Nanobody design against a GIY-YIG domain-containing protein

The binder covered a surface of the target, a GIY-YIG domain-containing protein, made of strands and flanking helices. The strands offered exposed backbone and hydrophobic side chains, with charged residues around them. All structures and outcomes here were computed, so statements about binding describe the quality of a predicted interface and were never tested by experiment.

Target sequence: MAYMYMLRCADGTTYVGSTVDLERRIAQHQAGEGAEYTRRRRPVELIHVEEYARLDDAFRREKQVQNWGRAKRLALARGDHETLASASRKRWT

Starting nanobody: QVQLQESGGGLVQAGGSLRLSCAASGSDFDIYTWGWYRQAPGKQREFVAISLNYRTIYAGSVKGRFTISRDNAKNTVYLQMNSLEPEDTAVYYCNVATVEGPYWGQGTQVTVSA

Predicted complex (target, then binder):
Amino acid sequence: MAYMYMLRCADGTTYVGSTVDLERRIAQHQAGEGAEYTRRRRPVELIHVEEYARLDDAFRREKQVQNWGRAKRLALARGDHETLASASRKRWT
Amino acid sequence: QVQLQESGGGLVQAGGSLRLSCAASGSDFDIYTWGWYRQAPGKQREFVAISLNYRTIYAGSVKGRFTISRDNAKNTVYLQMNSLEPEDTAVYYCNVATVEGPYWGQGTQVTVSA
């Protein structure tokens, strides 16, 4: 399994990434061994995760979300998972 | 703005259990993620358990031993810690994600003696 994930940084900004090992990657970010952006903005919090069968798809999603502004990224973390789940249930009923 | 109050920490023998609580209060807050993190002396803060709207994530070192749960009526999240080991000794921090920003509790000490 692969993951697209979003972190909220200490300064309130967001970071978007993808990985095959979510726990290890988040630990790297907290240790300052992840990305330059998050190193100086620790501690970080995990606020959004999407699961994919293939890393390619998680990476494509990462790049898509990285093009979004902060407000749209936070709206995704707050609501899109619930919206996506609701839409799926509506289609099947 | 959100205030977080942790409780339930303390000293416990290895193999024992503790239940941490974190109550959120304040105004104009929409919490969409609750989390427990910990930091041992000389180490970086690490996640322990994260409650997202659609799933729960546990650190590998605590999976099967710790359980995060929430009581929406009380705006409270819990961390049930079973089969505690000395390596679980740390300050445990409650964390919430809101639109206005991240909020962190002040931390509660958990000490597990051999």

Residues were numbered sequentially along each chain, with no antibody numbering scheme. In the starting model, CDR1 met the target's helical A77 and R78, CDR2 lay over L22, I47, V49 and E51, and CDR3 reached R8, E45 and R78. The nanobody's framework also contacted the target, at residues including E23, I26 and L46. Each candidate was made from the best design so far, called the parent, and compared with it.

Candidate 1. The mutation was V to Y at position 96 in CDR3, where the valine only grazed target E45. It was predicted to weaken binding and was dropped. The tyrosine made no more of that contact, and although binder T33 came to rest on target I47, binder Y37 lost its packing against E45. The larger ring may have disturbed its neighbours while adding little itself.

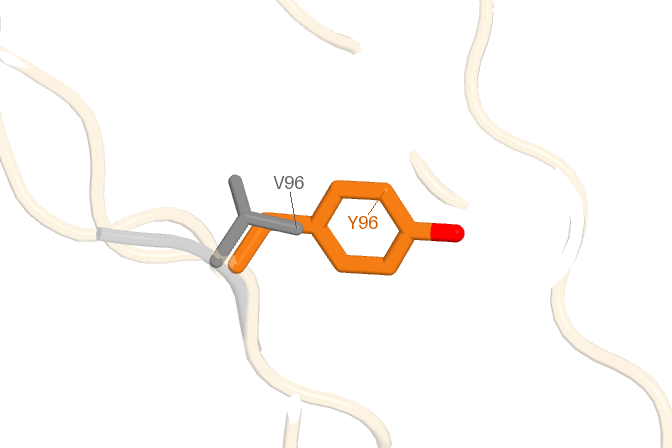
V to Y at position 96, with the old side chain gray and the new one orange; target residues, blue in the close-ups, were too distant to be drawn here. These views use one predicted model apiece and draw its polar contacts as dashes; a bond that most other predictions lack is treated as absent in the text.

Candidate 2. Binder I57 in CDR2 lay against target L22, and the mutation was I to T at position 57. Predicted binding weakened sharply, so the parent stayed. The candidate could not be placed reliably on the target. A smaller, more polar side chain was probably a poor partner for the leucine.

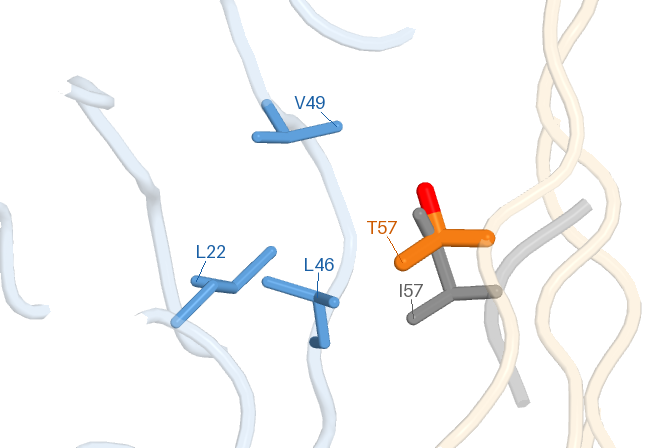
I to T at position 57, with target L22, L46 and V49.

Candidate 3. The same neighbour of target L22 was changed again, with I to F at position 57. This was predicted to weaken binding, and isoleucine remained. No dependable pose emerged here either. The two results suggested that hydrophobic character mattered, since phenylalanine cost less than threonine, but that the site also preferred the size and shape of isoleucine.

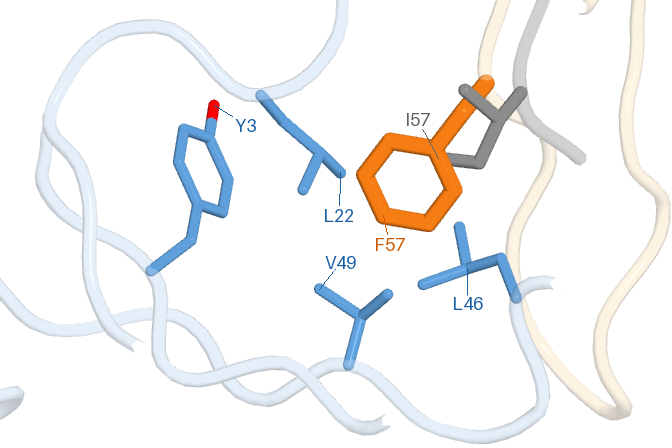
I to F at position 57, with target Y3, L22, L46 and V49.

Candidate 4. Y to E at position 58 replaced a CDR2 residue that had no consistent contact with the target. The prediction was weaker binding, and the mutation was discarded. The resulting pose was uncertain, and the contacts did not explain the loss.

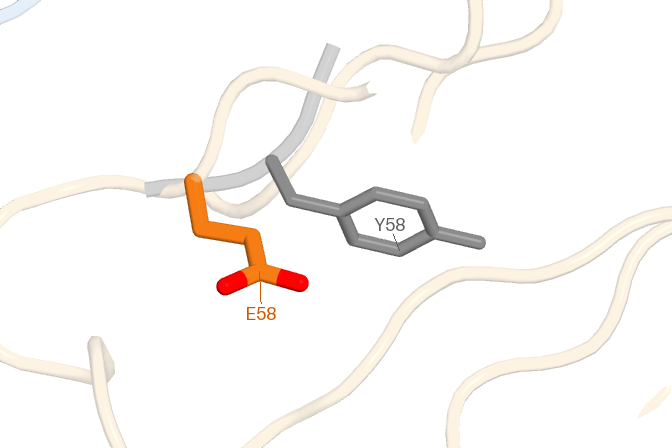
Y to E at position 58, with no target residue near enough to be drawn.

Candidate 5. Two mutations came together, Y to P at position 32 and P to Y at position 102. Binder Y32 had rested on target A77 and R78, and binder P102 on target R8 and E45. The pair was predicted to weaken binding and was not kept. No reliable pose was found. Adding a proline to CDR1 and removing one from CDR3 could each have reshaped a loop, and their effects could not be separated.

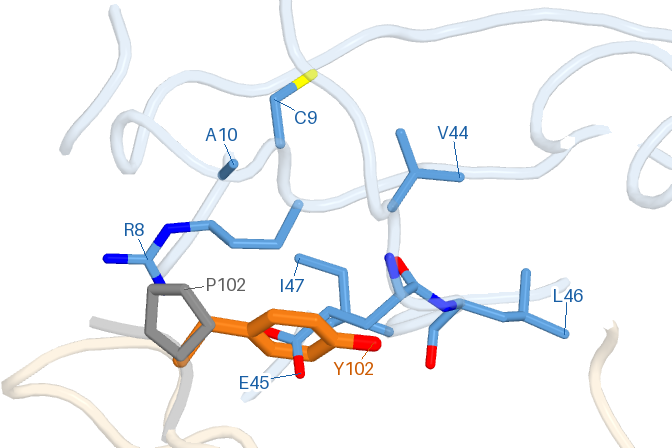
P to Y at position 102, with the candidate laid onto the parent's pose near target R8, E45, L46 and I47.

Candidate 6. In CDR2, L to G at position 52 was combined with Y to E at position 54. The leucine had covered target I47 and V49, while the tyrosine had no lasting target partner. Binding was predicted to weaken greatly, and the parent stood. The model gave no trustworthy placement. Removing the leucine from that hydrophobic patch was a plausible cause, though the new charge may have contributed.

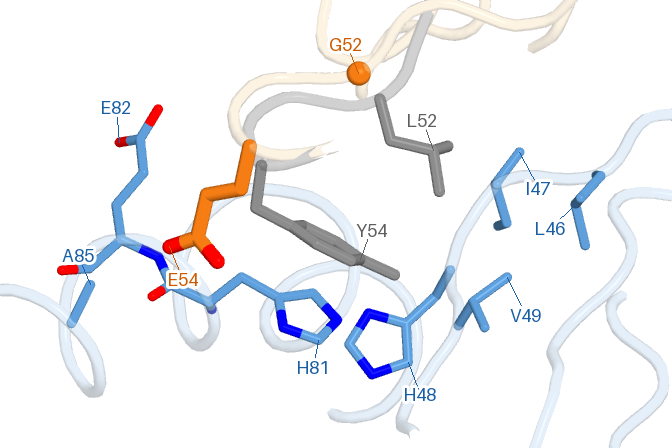
L to G at position 52 and Y to E at position 54, laid onto the parent's pose near target I47, H48, V49, H81 and E82.

Candidate 7. The mutation was T to W at position 98 in CDR3, where the threonine's backbone hydrogen-bonded to target R8. Modelled binding weakened, and threonine was retained. The tryptophan only brushed R8, and the hydrogen bond was gone. Its bulk probably moved the loop backbone out of bonding position.

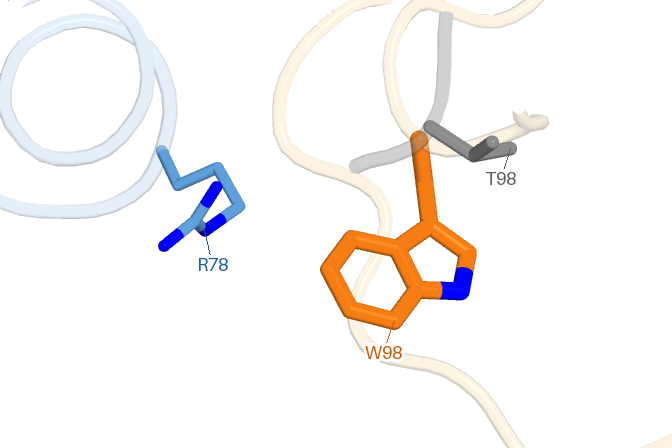
T to W at position 98, with target R78.

Candidate 8. Binder T33 in CDR1 made only glancing contact with target L46 and I47. Changing T to N at position 33 was predicted to weaken binding, so it was set aside. The asparagine did form a hydrogen bond to the backbone of target I47, leaving the loss unexplained by the contacts. In general, a new hydrogen bond need not repay the cost of taking a polar group out of water.

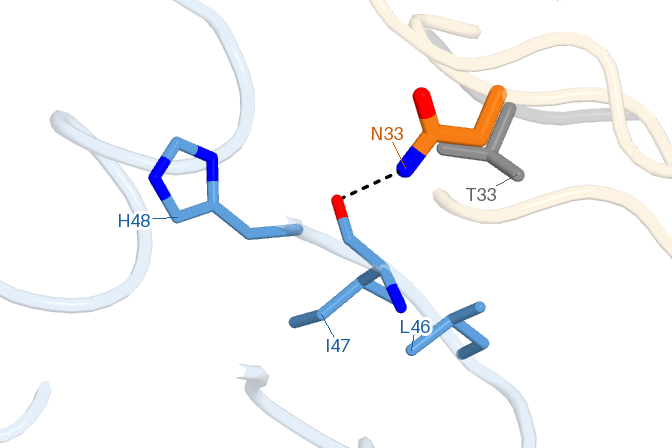
T to N at position 33, with target L46, I47 and H48.

Candidate 9. Y to L at position 32 was paired with R to F at position 55. The tyrosine had lain against target A77 and R78, and the arginine had formed a salt bridge with target E51. Together the mutations were predicted to strengthen binding, and this candidate became the parent. Binder L32 kept the old partners and added target I47, while binder F55 settled against target Y3, V49 and E51. The pose shifted: binder T33 took over from Y37 in hydrogen-bonding to the backbone of target L46, and Y37 bonded to target Q30 instead. Broader hydrophobic coverage of the strands probably helped, but this candidate alone could not assign the gain to either mutation.

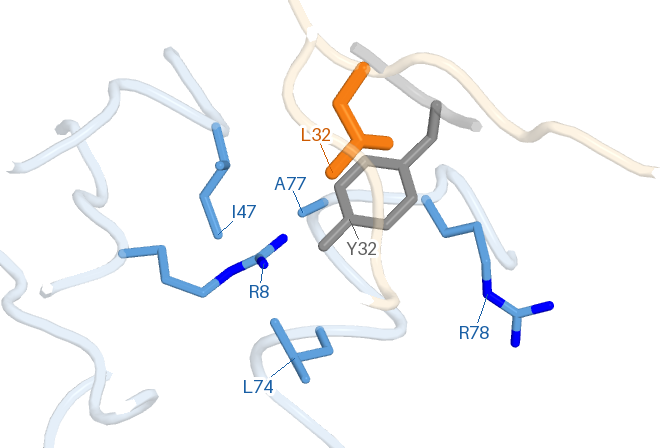
Y to L at position 32, with target R8, I47, L74, A77 and R78.

Candidate 10. CDR3 received A to E at position 97 and V to W at position 99. The alanine had touched target E45, and the valine target L74 and R78. The prediction was much weaker binding, and neither mutation was carried forward. Binder E97 gained a salt bridge with target R8 and contact with I47, but sat close to the negative charge of E45. Binder W99 kept the valine's partners and made a backbone hydrogen bond to R8, while binder P102 lost its packing on E45. Charge repulsion was a likely cause, although the tryptophan's bulk could not be ruled out.

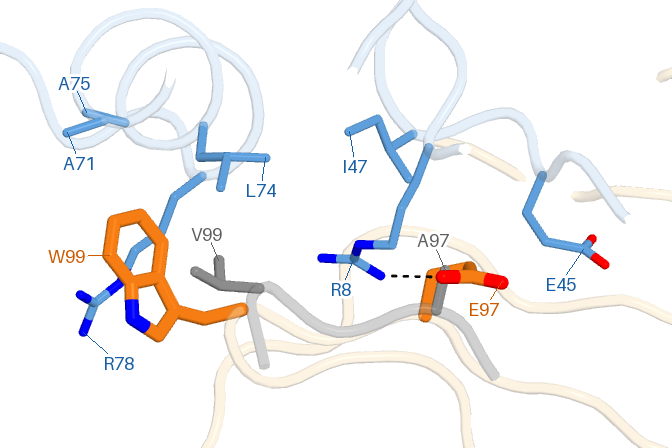
A to E at position 97 and V to W at position 99, with target R8, E45, I47, L74 and R78.

Candidate 11. The mutation was T to S at position 33, where the threonine now hydrogen-bonded to the backbone of target L46. Predicted binding strengthened, and serine entered the parent. It kept the hydrogen bond, and binder D30 gained contact with target R78. Taken with the asparagine result in the earlier pose, this suggested that a very small polar side chain fitted best against the strand.

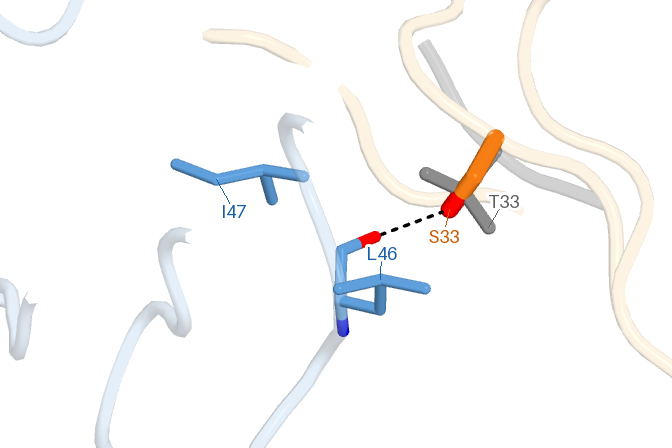
T to S at position 33, with target L46 and I47.

Candidate 12. F to R at position 55 restored the starting residue in place of a ring that touched target Y3, V49 and E51. The reversal was predicted to weaken binding, so phenylalanine stayed. Arginine recovered the E51 salt bridge and touched V49 but not Y3, and binder K63 lost its packing against target E23. With position 55 tested alone, the ring's packing appeared to be worth more than the salt bridge.

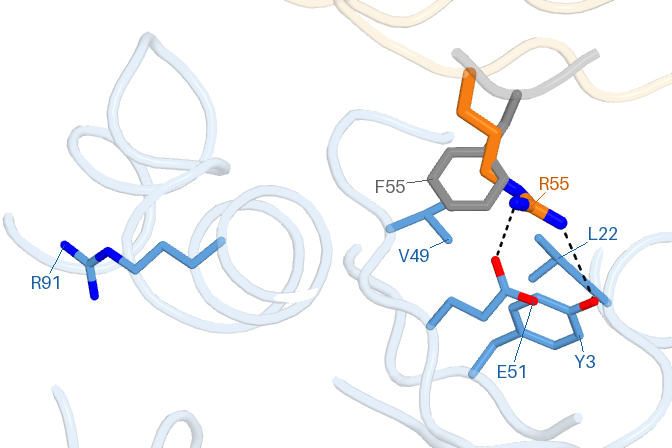
F to R at position 55, with target Y3, L22, V49, E51 and R91.

Candidate 13. Binder A97 sat against target E45, and the mutation was A to V at position 97. It was predicted to strengthen binding and gave the new parent. Valine reached target I47 as well as E45. Among other rearrangements, binder F55 met target L22 and the backbone of binder E100 bonded to target R8, while contacts around target E23 were exchanged. Glutamate had also reached I47, but valine presumably filled the space without bringing a like charge to E45.

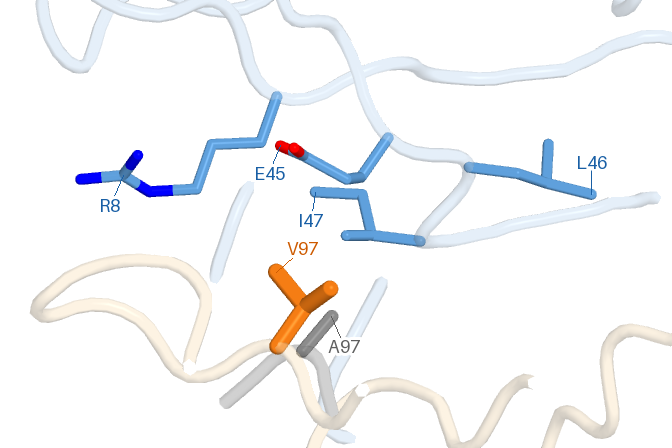
A to V at position 97, with target R8, E45, L46 and I47.

Candidate 14. F to H at position 55 replaced the ring that now contacted target Y3, L22, V49 and E51. Predicted binding was essentially unchanged, and the parent was kept. Histidine held only V49 and E51, while binder I57 picked up target I26. A flat aromatic ring over those two strand residues seemed sufficient, even a smaller and more polar one.

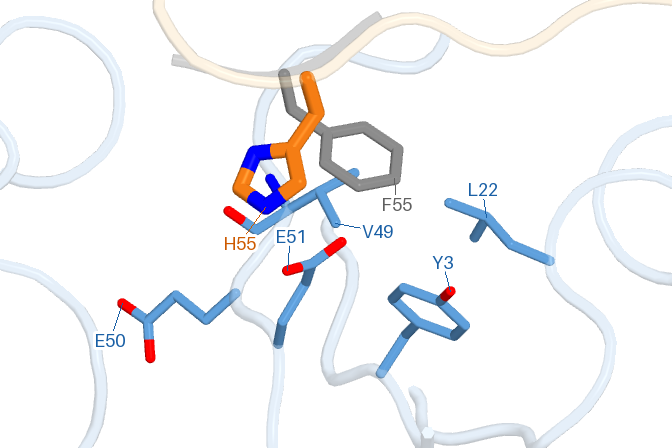
F to H at position 55, with target Y3, L22, V49, E50 and E51.

Candidate 15. The same phenylalanine, lying among target Y3, L22, V49 and E51, was replaced through F to L at position 55. Binding was predicted to weaken, and the mutation was rejected. Leucine touched only V49. Binder N53 and Y54 found new target contacts, but others vanished, including the hydrogen bond from binder Y37 to target Q30. Hydrophobicity alone apparently could not stand in for the ring's shape.

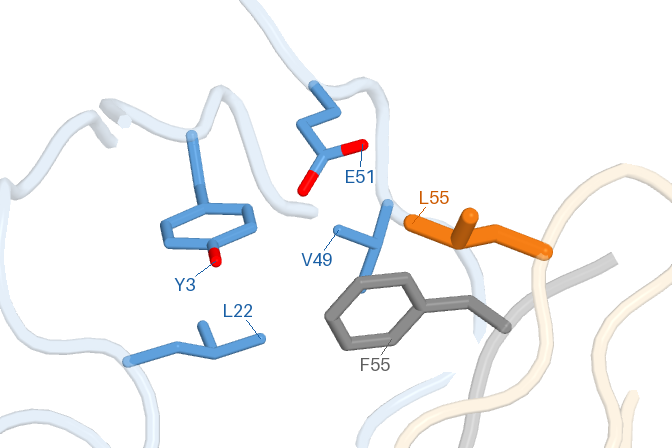
F to L at position 55, with target Y3, L22, V49 and E51.

Candidate 16. In CDR3, P to A at position 102 removed a proline that rested on target E45. This left predicted binding about the same, and the parent kept its proline. Alanine only skimmed target R8 and E45, which suggested that close packing here contributed little.

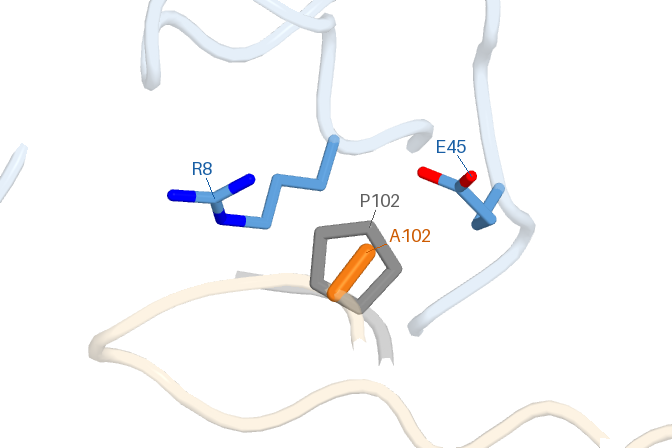
P to A at position 102, with target R8 and E45.

Candidate 17. The mutation was L to F at position 52, where the leucine lay along target L46, I47, H48 and V49. It was predicted to weaken binding severely and was dropped. Phenylalanine touched the same residues, but the pose shifted, separating binder D30 from target R78 and binder L32 from both A77 and R78. The larger ring probably fitted only by levering CDR1 away from the helix.

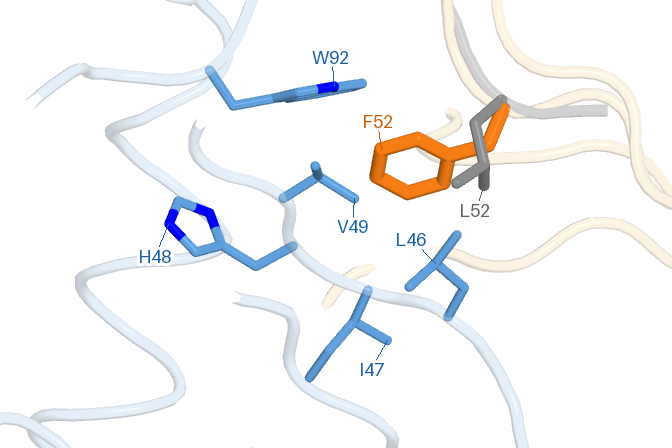
L to F at position 52, with the parent laid onto the new pose near target L46, I47, H48, V49 and W92.

Candidate 18. F to G at position 55 came with E to P at position 100. The phenylalanine had contacted target Y3, L22, V49 and E51, and the glutamate's backbone had bonded to target R8. Computed binding weakened, and the parent remained. Proline preserved the backbone hydrogen bond, whereas glycine made no stable contact. Binder N53 and Y54 gained target partners, but binder Y37 lost its bond to target Q30, much as with leucine at 55. Loss of the ring was the likelier cause, though proline was not tested alone.

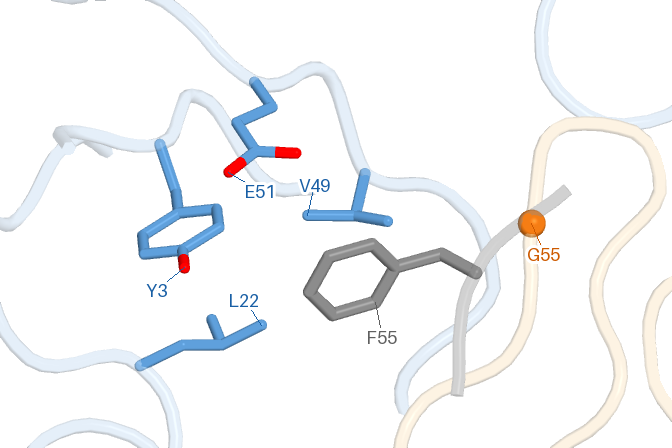
F to G at position 55, with target Y3, L22, V49 and E51.

The best design was candidate 13, which carried Y to L at position 32, T to S at position 33, R to F at position 55 and A to V at position 97. Its interface was modelled with confidence, and it was predicted to bind far more strongly than the starting nanobody.

Final sequence: QVQLQESGGGLVQAGGSLRLSCAASGSDFDILSWGWYRQAPGKQREFVAISLNYFTIYAGSVKGRFTISRDNAKNTVYLQMNSLEPEDTAVYYCNVVTVEGPYWGQGTQVTVSA

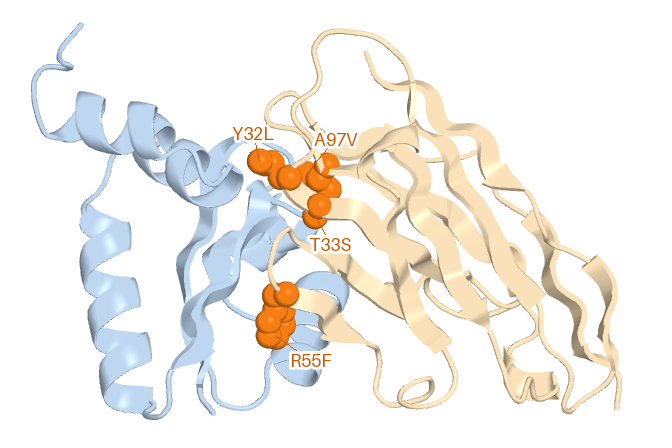
The whole final complex, with the target pale blue, the binder pale orange and the side chains that differ from the start as orange spheres.

Overall, the predictions favored a binder that covered the target strand from E45 to V49 with closely fitted nonpolar side chains: leucine at binder position 52, valine at 97 and an aromatic ring, phenylalanine or histidine, at 55. They also favored a small serine at 33, bonded to the backbone of target L46, and isoleucine at 57 against target L22. Leucine at 32 spanned target I47, A77 and R78, though its own contribution was never isolated. Backbone hydrogen bonds from binder positions 98 to 100 held target R8, and framework Y37, F47 and K63 met the helix bearing target E23 and Q30. Binder position 102 tolerated alanine.

The predictions disfavored bulky aromatic replacements at binder positions 52, 57, 96 and 98, along with threonine at 57, asparagine at 33, arginine or leucine at 55, and glutamate at 58. On the less direct evidence of paired mutations, they also argued against glycine at 52 or 55 and against a negative charge beside target E45.